Recognizing an arginine-rich face of a NUDIX hydrolase

This site on a NUDIX hydrolase poses a mixed chemical problem. It spans strands, helices and loops, and its many arginines lie among aromatic and small nonpolar side chains. A partner must accommodate charged groups that are costly to strip of water, along with surfaces that are favorable to bury. The binder is an 88-residue miniprotein.

Target sequence: MSEPSVRPPESRQRHRATQETSAGGLVVRTVDGRADGALIGRLDRRGRLRWSLPKGHVERGETTEQAAVREVAEETGISGRITARLGSVEYSFTAQGKRIHKRVHHFLMVALDDELSDADVEVTEVAWVPLAEMNHRLAYAGERRLARRAVELLANTA

Starting binder: MNIRLTGSYTLDGLTEYEFEVTIGDYTFTAYAYQEDDELIVVLFSDLDDLSEEIREELMDESYERLAEALENGSDEEEVAAIVEAQNQ

The two are predicted to dock like this:
């Protein structure tokens, strides 16, 4: 019997990703039959304005629904009431040498007020954007898919 | 795991590549893009029905393969070729 070979090093073990959970949503108002959603704009590193859905980390003791309503209010100034779940988007990326897996739960909401606020220091701009324009305004494919789902849900509840 | 490029989309200087990812009997859409010159993001919709174990395996392997493809490919054709070679 030959001697056992050198065992493979533990380098086969993959870098373990940090798990993060966030929540947010698309809060909608209707003015004269037109549906608008509240979006936030942030500058990327090159100074380009990127439009996205409001979202943030789910805090200890919160449900994802509670976090979504809180984050929409914090980032846009709008109080929302959840009417449906839009879905989730899963991200895998590396930041500061750490692999991160992030799940963001999104909810469709009806706006309970309509006065936007940009008091959040990380948000450069807030705007009501017609839902028909979301596919050209939202910077990221995952959020564009969620906006299309919101249009479907609103059409089916009419 | 099989990954096939199905398209790309550029908006305001951000290019996202779209992929069909197959693992066993499951098929998913994935998107990958590079932001800030060093950050590669792989994202999925439609994972709601997967166990956490399968989801983590899918996301880790997809990230590794798609990050390599985006780091080494400069356009849709090159990215597709790298991904196809990785399927071998």
């Amino acid at each position: 019997m030959s001697e056992p070979s050198v065992r493979p090093p533990e380098s086969r073990q993959r870098h373990r990703a940090t798990q993060e959970t966030s929540a947010g949503g698309l809060v909608v108002r209707t003015v004269d039959g037109r549906a608008d959603g509240a979006l936030i704009g942030r500058l990327d590193r090159r100074g380009r304005l990127r439009w996205s859905l409001p979202k943030g980390h789910v805090e200890r003791g919160e449900t994802t629904e509670q976090a979504a309503v809180r984050e929409v209010a914090e980032e846009t100034g709008i109080s929302g009431r959840i009417t449906a779940r839009l879905g989730s988007v899963e991200y895998s990326f590396t930041a500061q040498g750490k692999r991160i897996h992030k799940r963001v739960h999104h909810f469709l909401m009806v706006a309970l007020d309509d006065e936007l606020s940009d008091a959040d220091v990380e948000v450069t701009e807030v705007a009501w954007v017609p839902l028909a324009e979301m596919n050209h305004r939202l910077a990221y494919a995952g959020e564009r898919r969620l906006a299309r789902r919101a249009v479907e849900l609103l059409a089916n509840t009419a | 795991m099989n990954i096939r490029l199905t398209g790309s989309y550029t908006l305001d200087g951000l290019t996202e590549y779209e992929f069909e990812v197959t693992i066993g009997d499951y098929t998913f859409t994935a998107y990958a893009y590079q932001e800030d010159d060093e950050l590669i993001v792989v994202l999925f919709s439609d994972l709601d029905d997967l166990s956490e174990e399968i989801r983590e395996e899918l996301m880790d392997e997809s990230y590794e393969r798609l990050a390599e493809a985006l780091e080494n490919g400069s356009d849709e054709e090159e990215v597709a070729a790298i991904v196809e070679a990785q399927n071998q």

Every structure and every effect described here is a computed prediction, not a measurement. Each candidate carries one or more swaps in the binder and is compared with the working design, the best one so far.

1. L14W, S45E and R55N together have a large negative predicted effect. Trp14 keeps the old leucine's contact with target Tyr140, and Glu45 gains a salt bridge to target Arg145. However, Asn55 gives up the arginine's bonds to target Gln19 and Glu90, and the binder's Glu16 and Glu35 lose interactions with Tyr140. These losses may outweigh the gains.

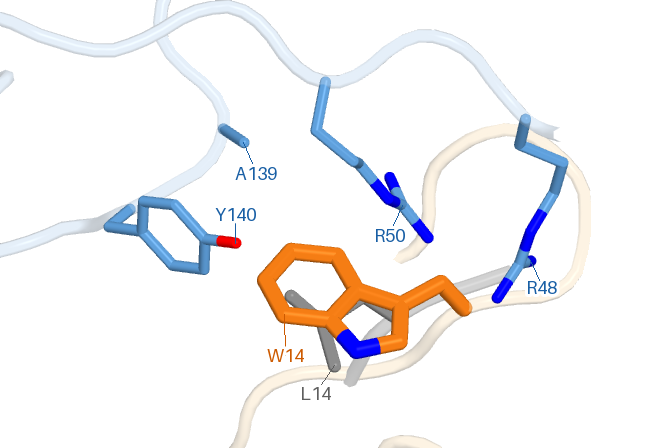
L14W beside target Arg50, Ala139 and Tyr140, with the old side chain gray, the new one orange and target residues blue. Dashes in these pictures mark polar contacts in a single prediction; only those that persist from model to model count as bonds in the text.

2. With E38I, in the fourth strand, the modelled interaction is essentially unchanged. A salt bridge to target Arg45 gives way to nonpolar contact with target Phe93, apparently an even trade. The starting binder remains the working design.

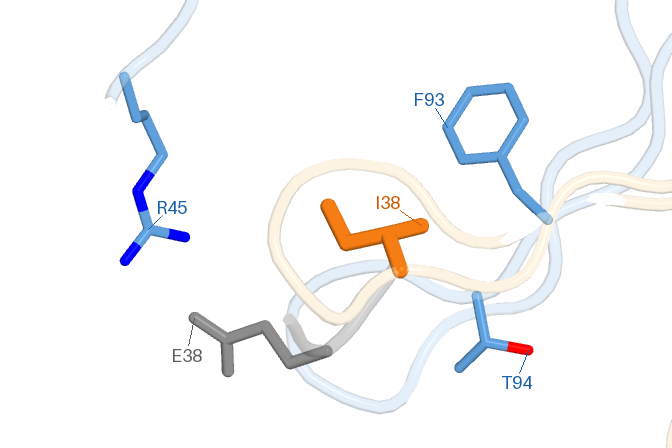
E38I with target Arg45, Phe93 and Thr94.

3. F44M makes the modelled interaction stronger. The phenylalanine, in the loop after the fourth strand, contributed a backbone hydrogen bond to target Glu90, a role that passes to binder Leu43. Methionine settles among target Val89, Gly142, Arg145 and Leu146. Its flexible chain probably fits between strand and helix better than a rigid ring can. This candidate becomes the working design.

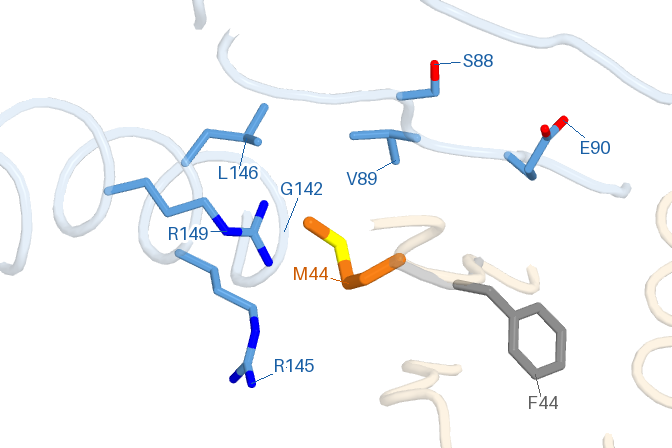
F44M among target Val89, Glu90, Gly142, Arg145 and Leu146.

4. The predicted effect of L43V is neutral, and leucine stays. Valine rests against target Tyr91 in place of leucine's backbone bond to Glu90, while binder Val42 pairs with target Ser92. The strand seems able to rearrange its contacts at little cost.

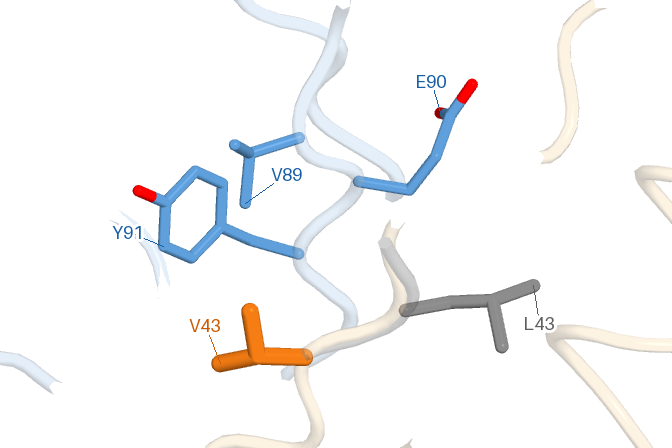
L43V with target Val89, Glu90 and Tyr91.

5. Combining T29A, V41S and M59W weakens the modelled interaction. Ala29 no longer reaches target Arg145, and Ser41 loses the valine's backbone pairing with target Ser92. In the first helix, Trp59 retains the methionine's contacts and adds a hydrogen bond to target Glu90. Yet the binder shifts, loosening its hold on target Tyr140 and Arg144, and the cause cannot be pinned on one swap.

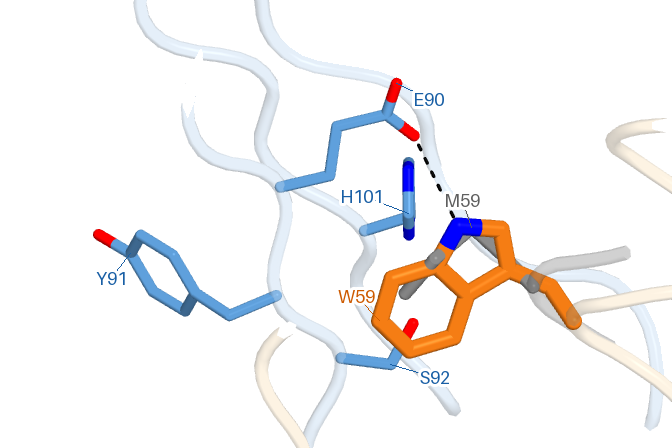
M59W with target Glu90, Tyr91, Ser92 and His101.

6. L14A alone has a negative predicted effect. Leucine in the second strand lies against target Tyr140, which alanine is too short to reach. Nearby, binder Glu16 loses its contact with that ring and its hydrogen bond to the backbone of target Ala141. Leucine thus appears both to cover the tyrosine and to help position its neighbors.

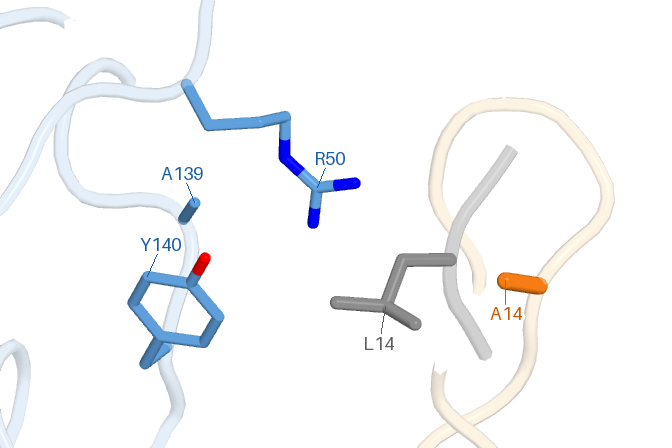
L14A with target Arg50, Ala139 and Tyr140.

7. Under Y31D, E35L and R55I, the modelled interaction gets much weaker. Asp31 exchanges ring packing on target Ala141 and Gly142 for a salt bridge to Arg145. Leu35 forfeits the glutamate's bonds to target Arg50 and Tyr140, and Ile55 lies against target Glu90 instead of Arg103. The new ion pair seems poor compensation for the lost packing and polar bonds.

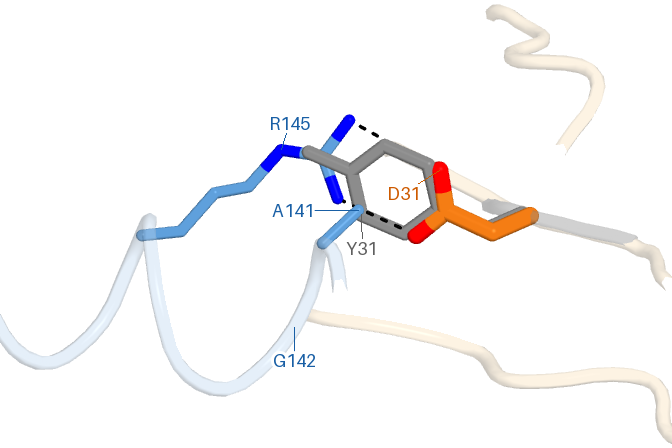
Y31D with target Ala141, Gly142 and Arg145.

8. For E35D, E52N and E61L, the predicted effect is negative. Asp35 keeps the charge but, one methylene shorter, loses target Arg50 and Tyr140. Asn52 drops the salt bridge to target Arg103, while position 61 has no lasting contact in either form. Reach and charge both plausibly matter, though their shares cannot be separated.

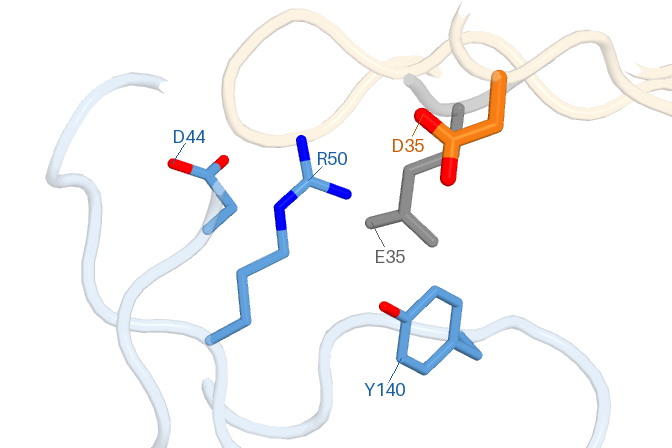
E35D with target Asp44, Arg50 and Tyr140.

9. Y33K, S45Q and Y63L leave the modelled interaction far weaker. Lys33 still touches target Tyr140, as the tyrosine did, but brings positive charge close to Arg50. Leu63 preserves packing around target Phe93 while lacking the hydroxyl that bonded to Thr94. Gln45 replaces backbone pairing to target Ser88 with bonds to Gly142 and Arg145. Repulsion and loosened packing of binder Leu14 and Glu16 on Tyr140 may contribute.

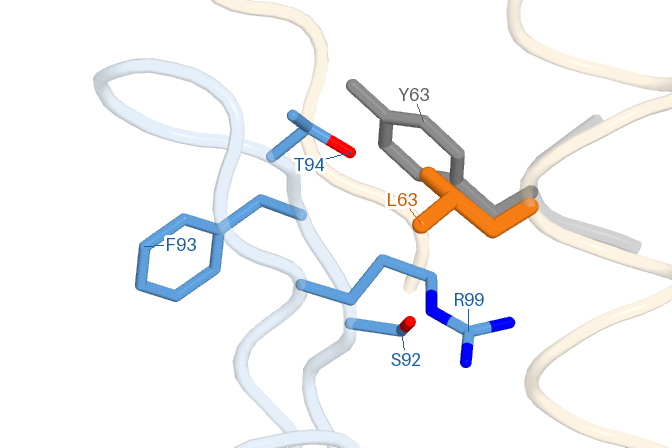
Y63L with target Ser92, Phe93, Thr94 and Arg99.

10. The set E35R, L43I and D60Y has a strongly negative predicted effect. No reliable placement of the binder emerges, so new contacts cannot be described. Previously, Glu35 and Asp60 paired with target Arg50 and Arg99, and Leu43 bonded to the backbone of Glu90. Removing both acids and adding an arginine would be expected to suit this cationic surface poorly.

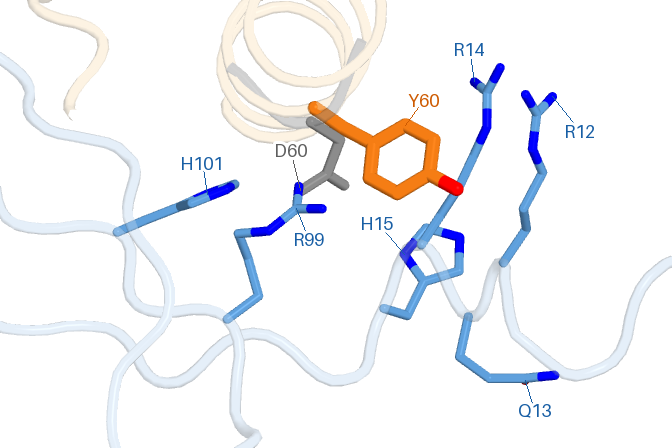
D60Y with target Arg14, Arg99 and His101.

11. The modelled interaction weakens sharply with D37N, M44R and S45H. Arg44 abandons the methionine's niche and places like charge beside target Arg145, the likeliest source of harm. His45 keeps the backbone pairing with target Ser88 and adds packing on Gly87 and Leu146. Position 37 hardly engages the target before or after.

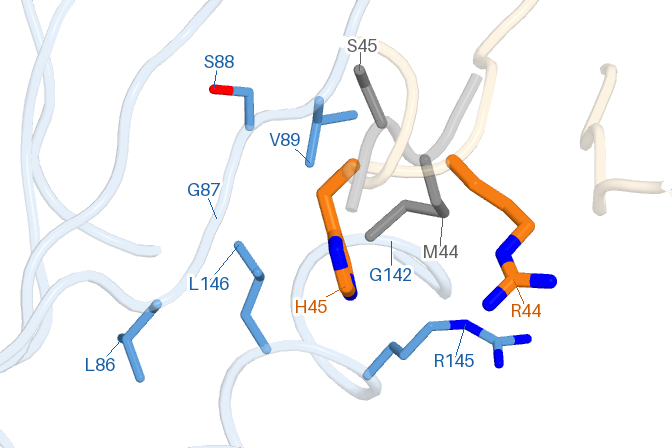
M44R and S45H with target Ser88, Val89, Arg145 and Leu146.

12. Y31W, E38A and V42N produce a large negative predicted effect. Trp31 keeps target Ala141 but moves from Gly142 to Arg145, and position 38 remains marginal. Asn42 sets an amide against target Val89 and Tyr91, where valine offered the tyrosine a nonpolar surface, and binder Met44 loses Val89. Burying that amide may be costly, although the contacts do not fully explain so large a decline.

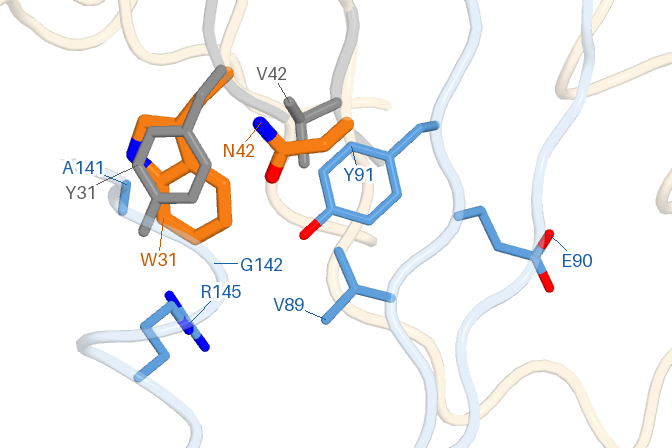
Y31W and V42N with target Val89, Tyr91, Ala141, Gly142 and Arg145.

13. E61D has no appreciable predicted effect and is not kept. Neither acid at this helix position makes a persistent target contact, so its length probably matters little.

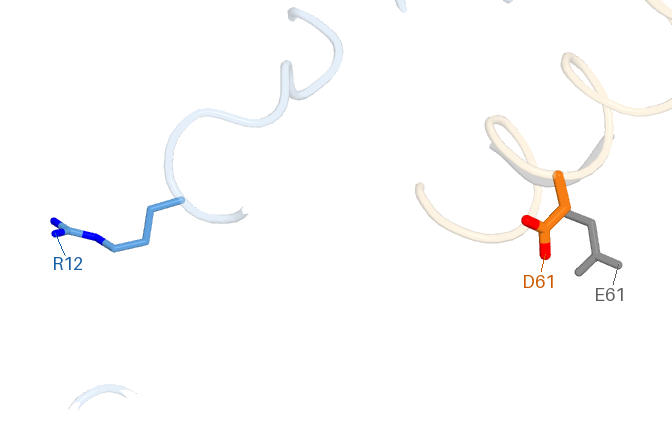
E61D with target Arg12.

14. After E64A, the modelled interaction is about as strong as before. The glutamate, further along the same helix, has no stable partner on the target, and alanine finds none. The working design keeps glutamate.

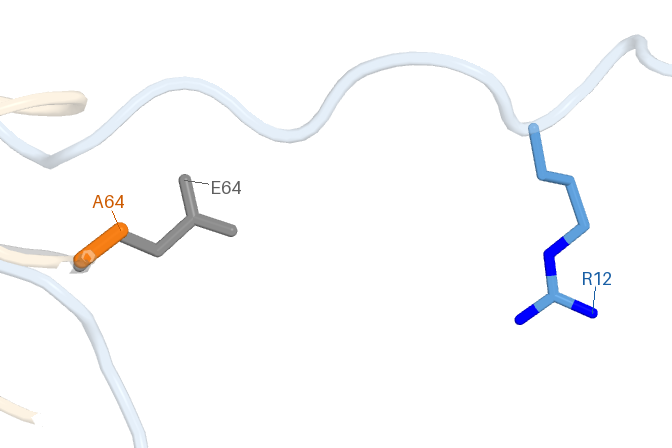
E64A with target Arg12.

15. Q34I, E38I and E64D together have a positive predicted effect. Ile38 packs against target Phe93, which the glutamate only grazed. Asp64 gains a salt bridge to target Arg99, and binder Asp60 gains one to Arg14. Position 34 stays out of contact. E38I alone was neutral in the starting binder, so no single swap can be credited. All three enter the working design.

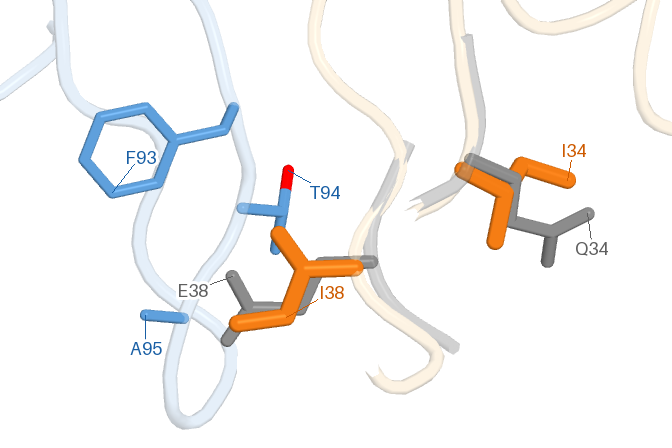
E38I and Q34I with target Phe93, Thr94 and Ala95.

16. With L43E, M59R and D60E, the modelled interaction gets weaker and the binder shifts. Glu43 loses backbone pairing with target Glu90 and brings a carboxylate against Val89 and Tyr91. Arg59 forms a salt bridge to Glu90 but gives up the methionine's packing on Tyr91. Glu60 retains target Arg99 while losing Arg14 and His101. Charges may be poor substitutes for nonpolar side chains along this strand.

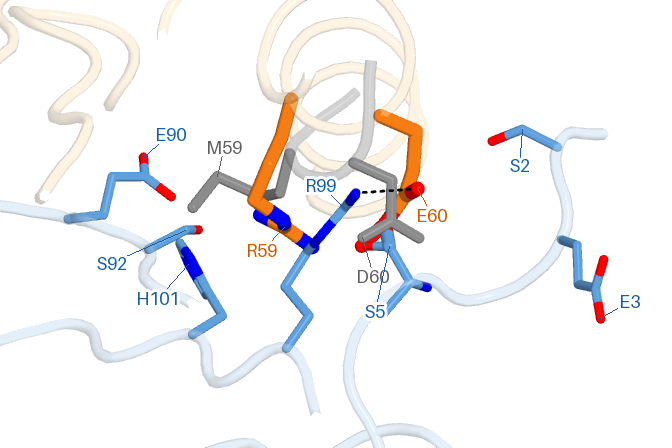
M59R and D60E with target Glu90, Ser92, Arg99 and His101.

17. The predicted effect of G13A, E16Y and R55K is strongly negative. Tyr16 still touches target Ala141 but loses the glutamate's hydrogen bond there and its salt bridge to Arg144. Lys55 stays near the like charge of target Arg103 without the arginine's bonds to Gln19 and Glu90. Ala13 makes no steady contact and may distort its loop, since binder Asp12 loses backbone bonds to target Arg48 and Arg50.

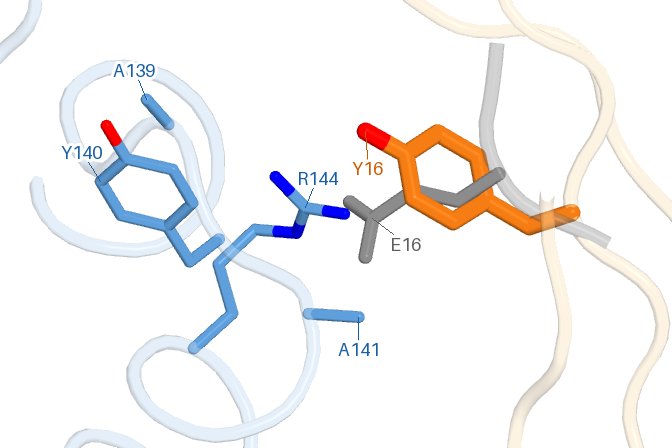
E16Y with target Ala139, Tyr140, Ala141 and Arg144.

18. D36E leaves the modelled interaction much the same and is not adopted. Either acid in this loop touches target Arg45, bonds to its backbone and sits near the like charge of target Asp44, which may explain the tolerance.

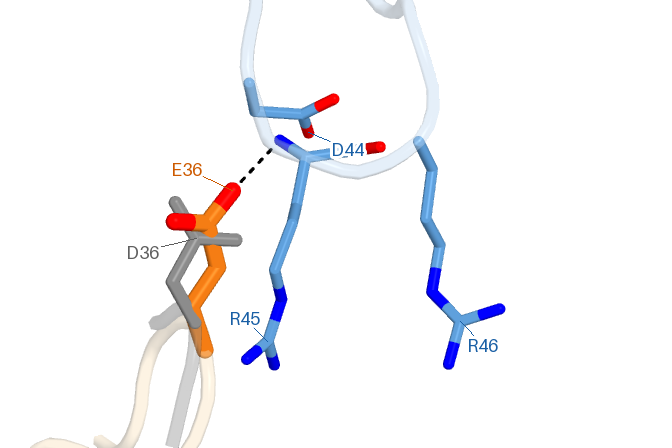
D36E with target Asp44, Arg45 and Arg46.

The best design overall is candidate 15, carrying Q34I, E38I, F44M and E64D. Its interface is modelled with confidence, and its predicted interaction is far stronger than that of the starting binder.

Final binder: MNIRLTGSYTLDGLTEYEFEVTIGDYTFTAYAYIEDDILIVVLMSDLDDLSEEIREELMDESYDRLAEALENGSDEEEVAAIVEAQNQ

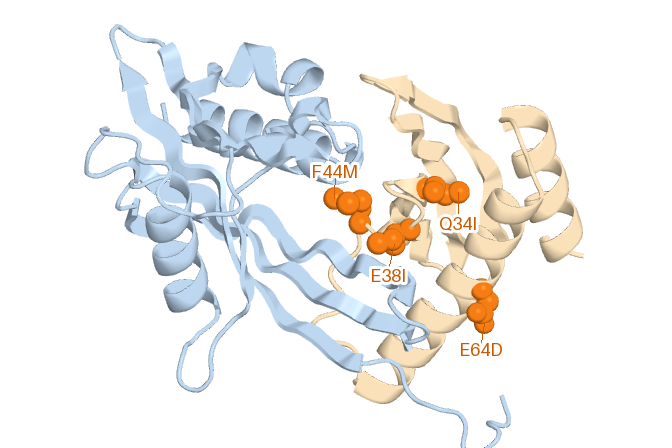
The final complex, with the target pale blue, the binder pale orange and side chains that differ from the start as orange spheres.

The predictions favor a binder that pairs a strand with target Glu90 and Ser92 and covers the nearby nonpolar surfaces. The clearest preferences, each tested alone, are methionine over phenylalanine at binder position 44, between target Val89 and Leu146, and leucine over alanine at 14, against Tyr140. Evidence from combined swaps is less certain. It supports tyrosines at 31, 33 and 63, nonpolar side chains at 42, 43 and 59, and arginine at 55, near target Gln19 and Glu90.

Around this packing, the predictions favor acids of suitable reach: binder Glu16 for target Arg144, Glu35 for Arg50 and Tyr140, Glu52 for Arg103, and aspartates at 60 and 64 for Arg99. Positions 36 and 61 accept either acid. The changes to avoid are added positive charge at 33, 35 or 44, loss of cover over Tyr140, and salt bridges gained at the expense of established packing.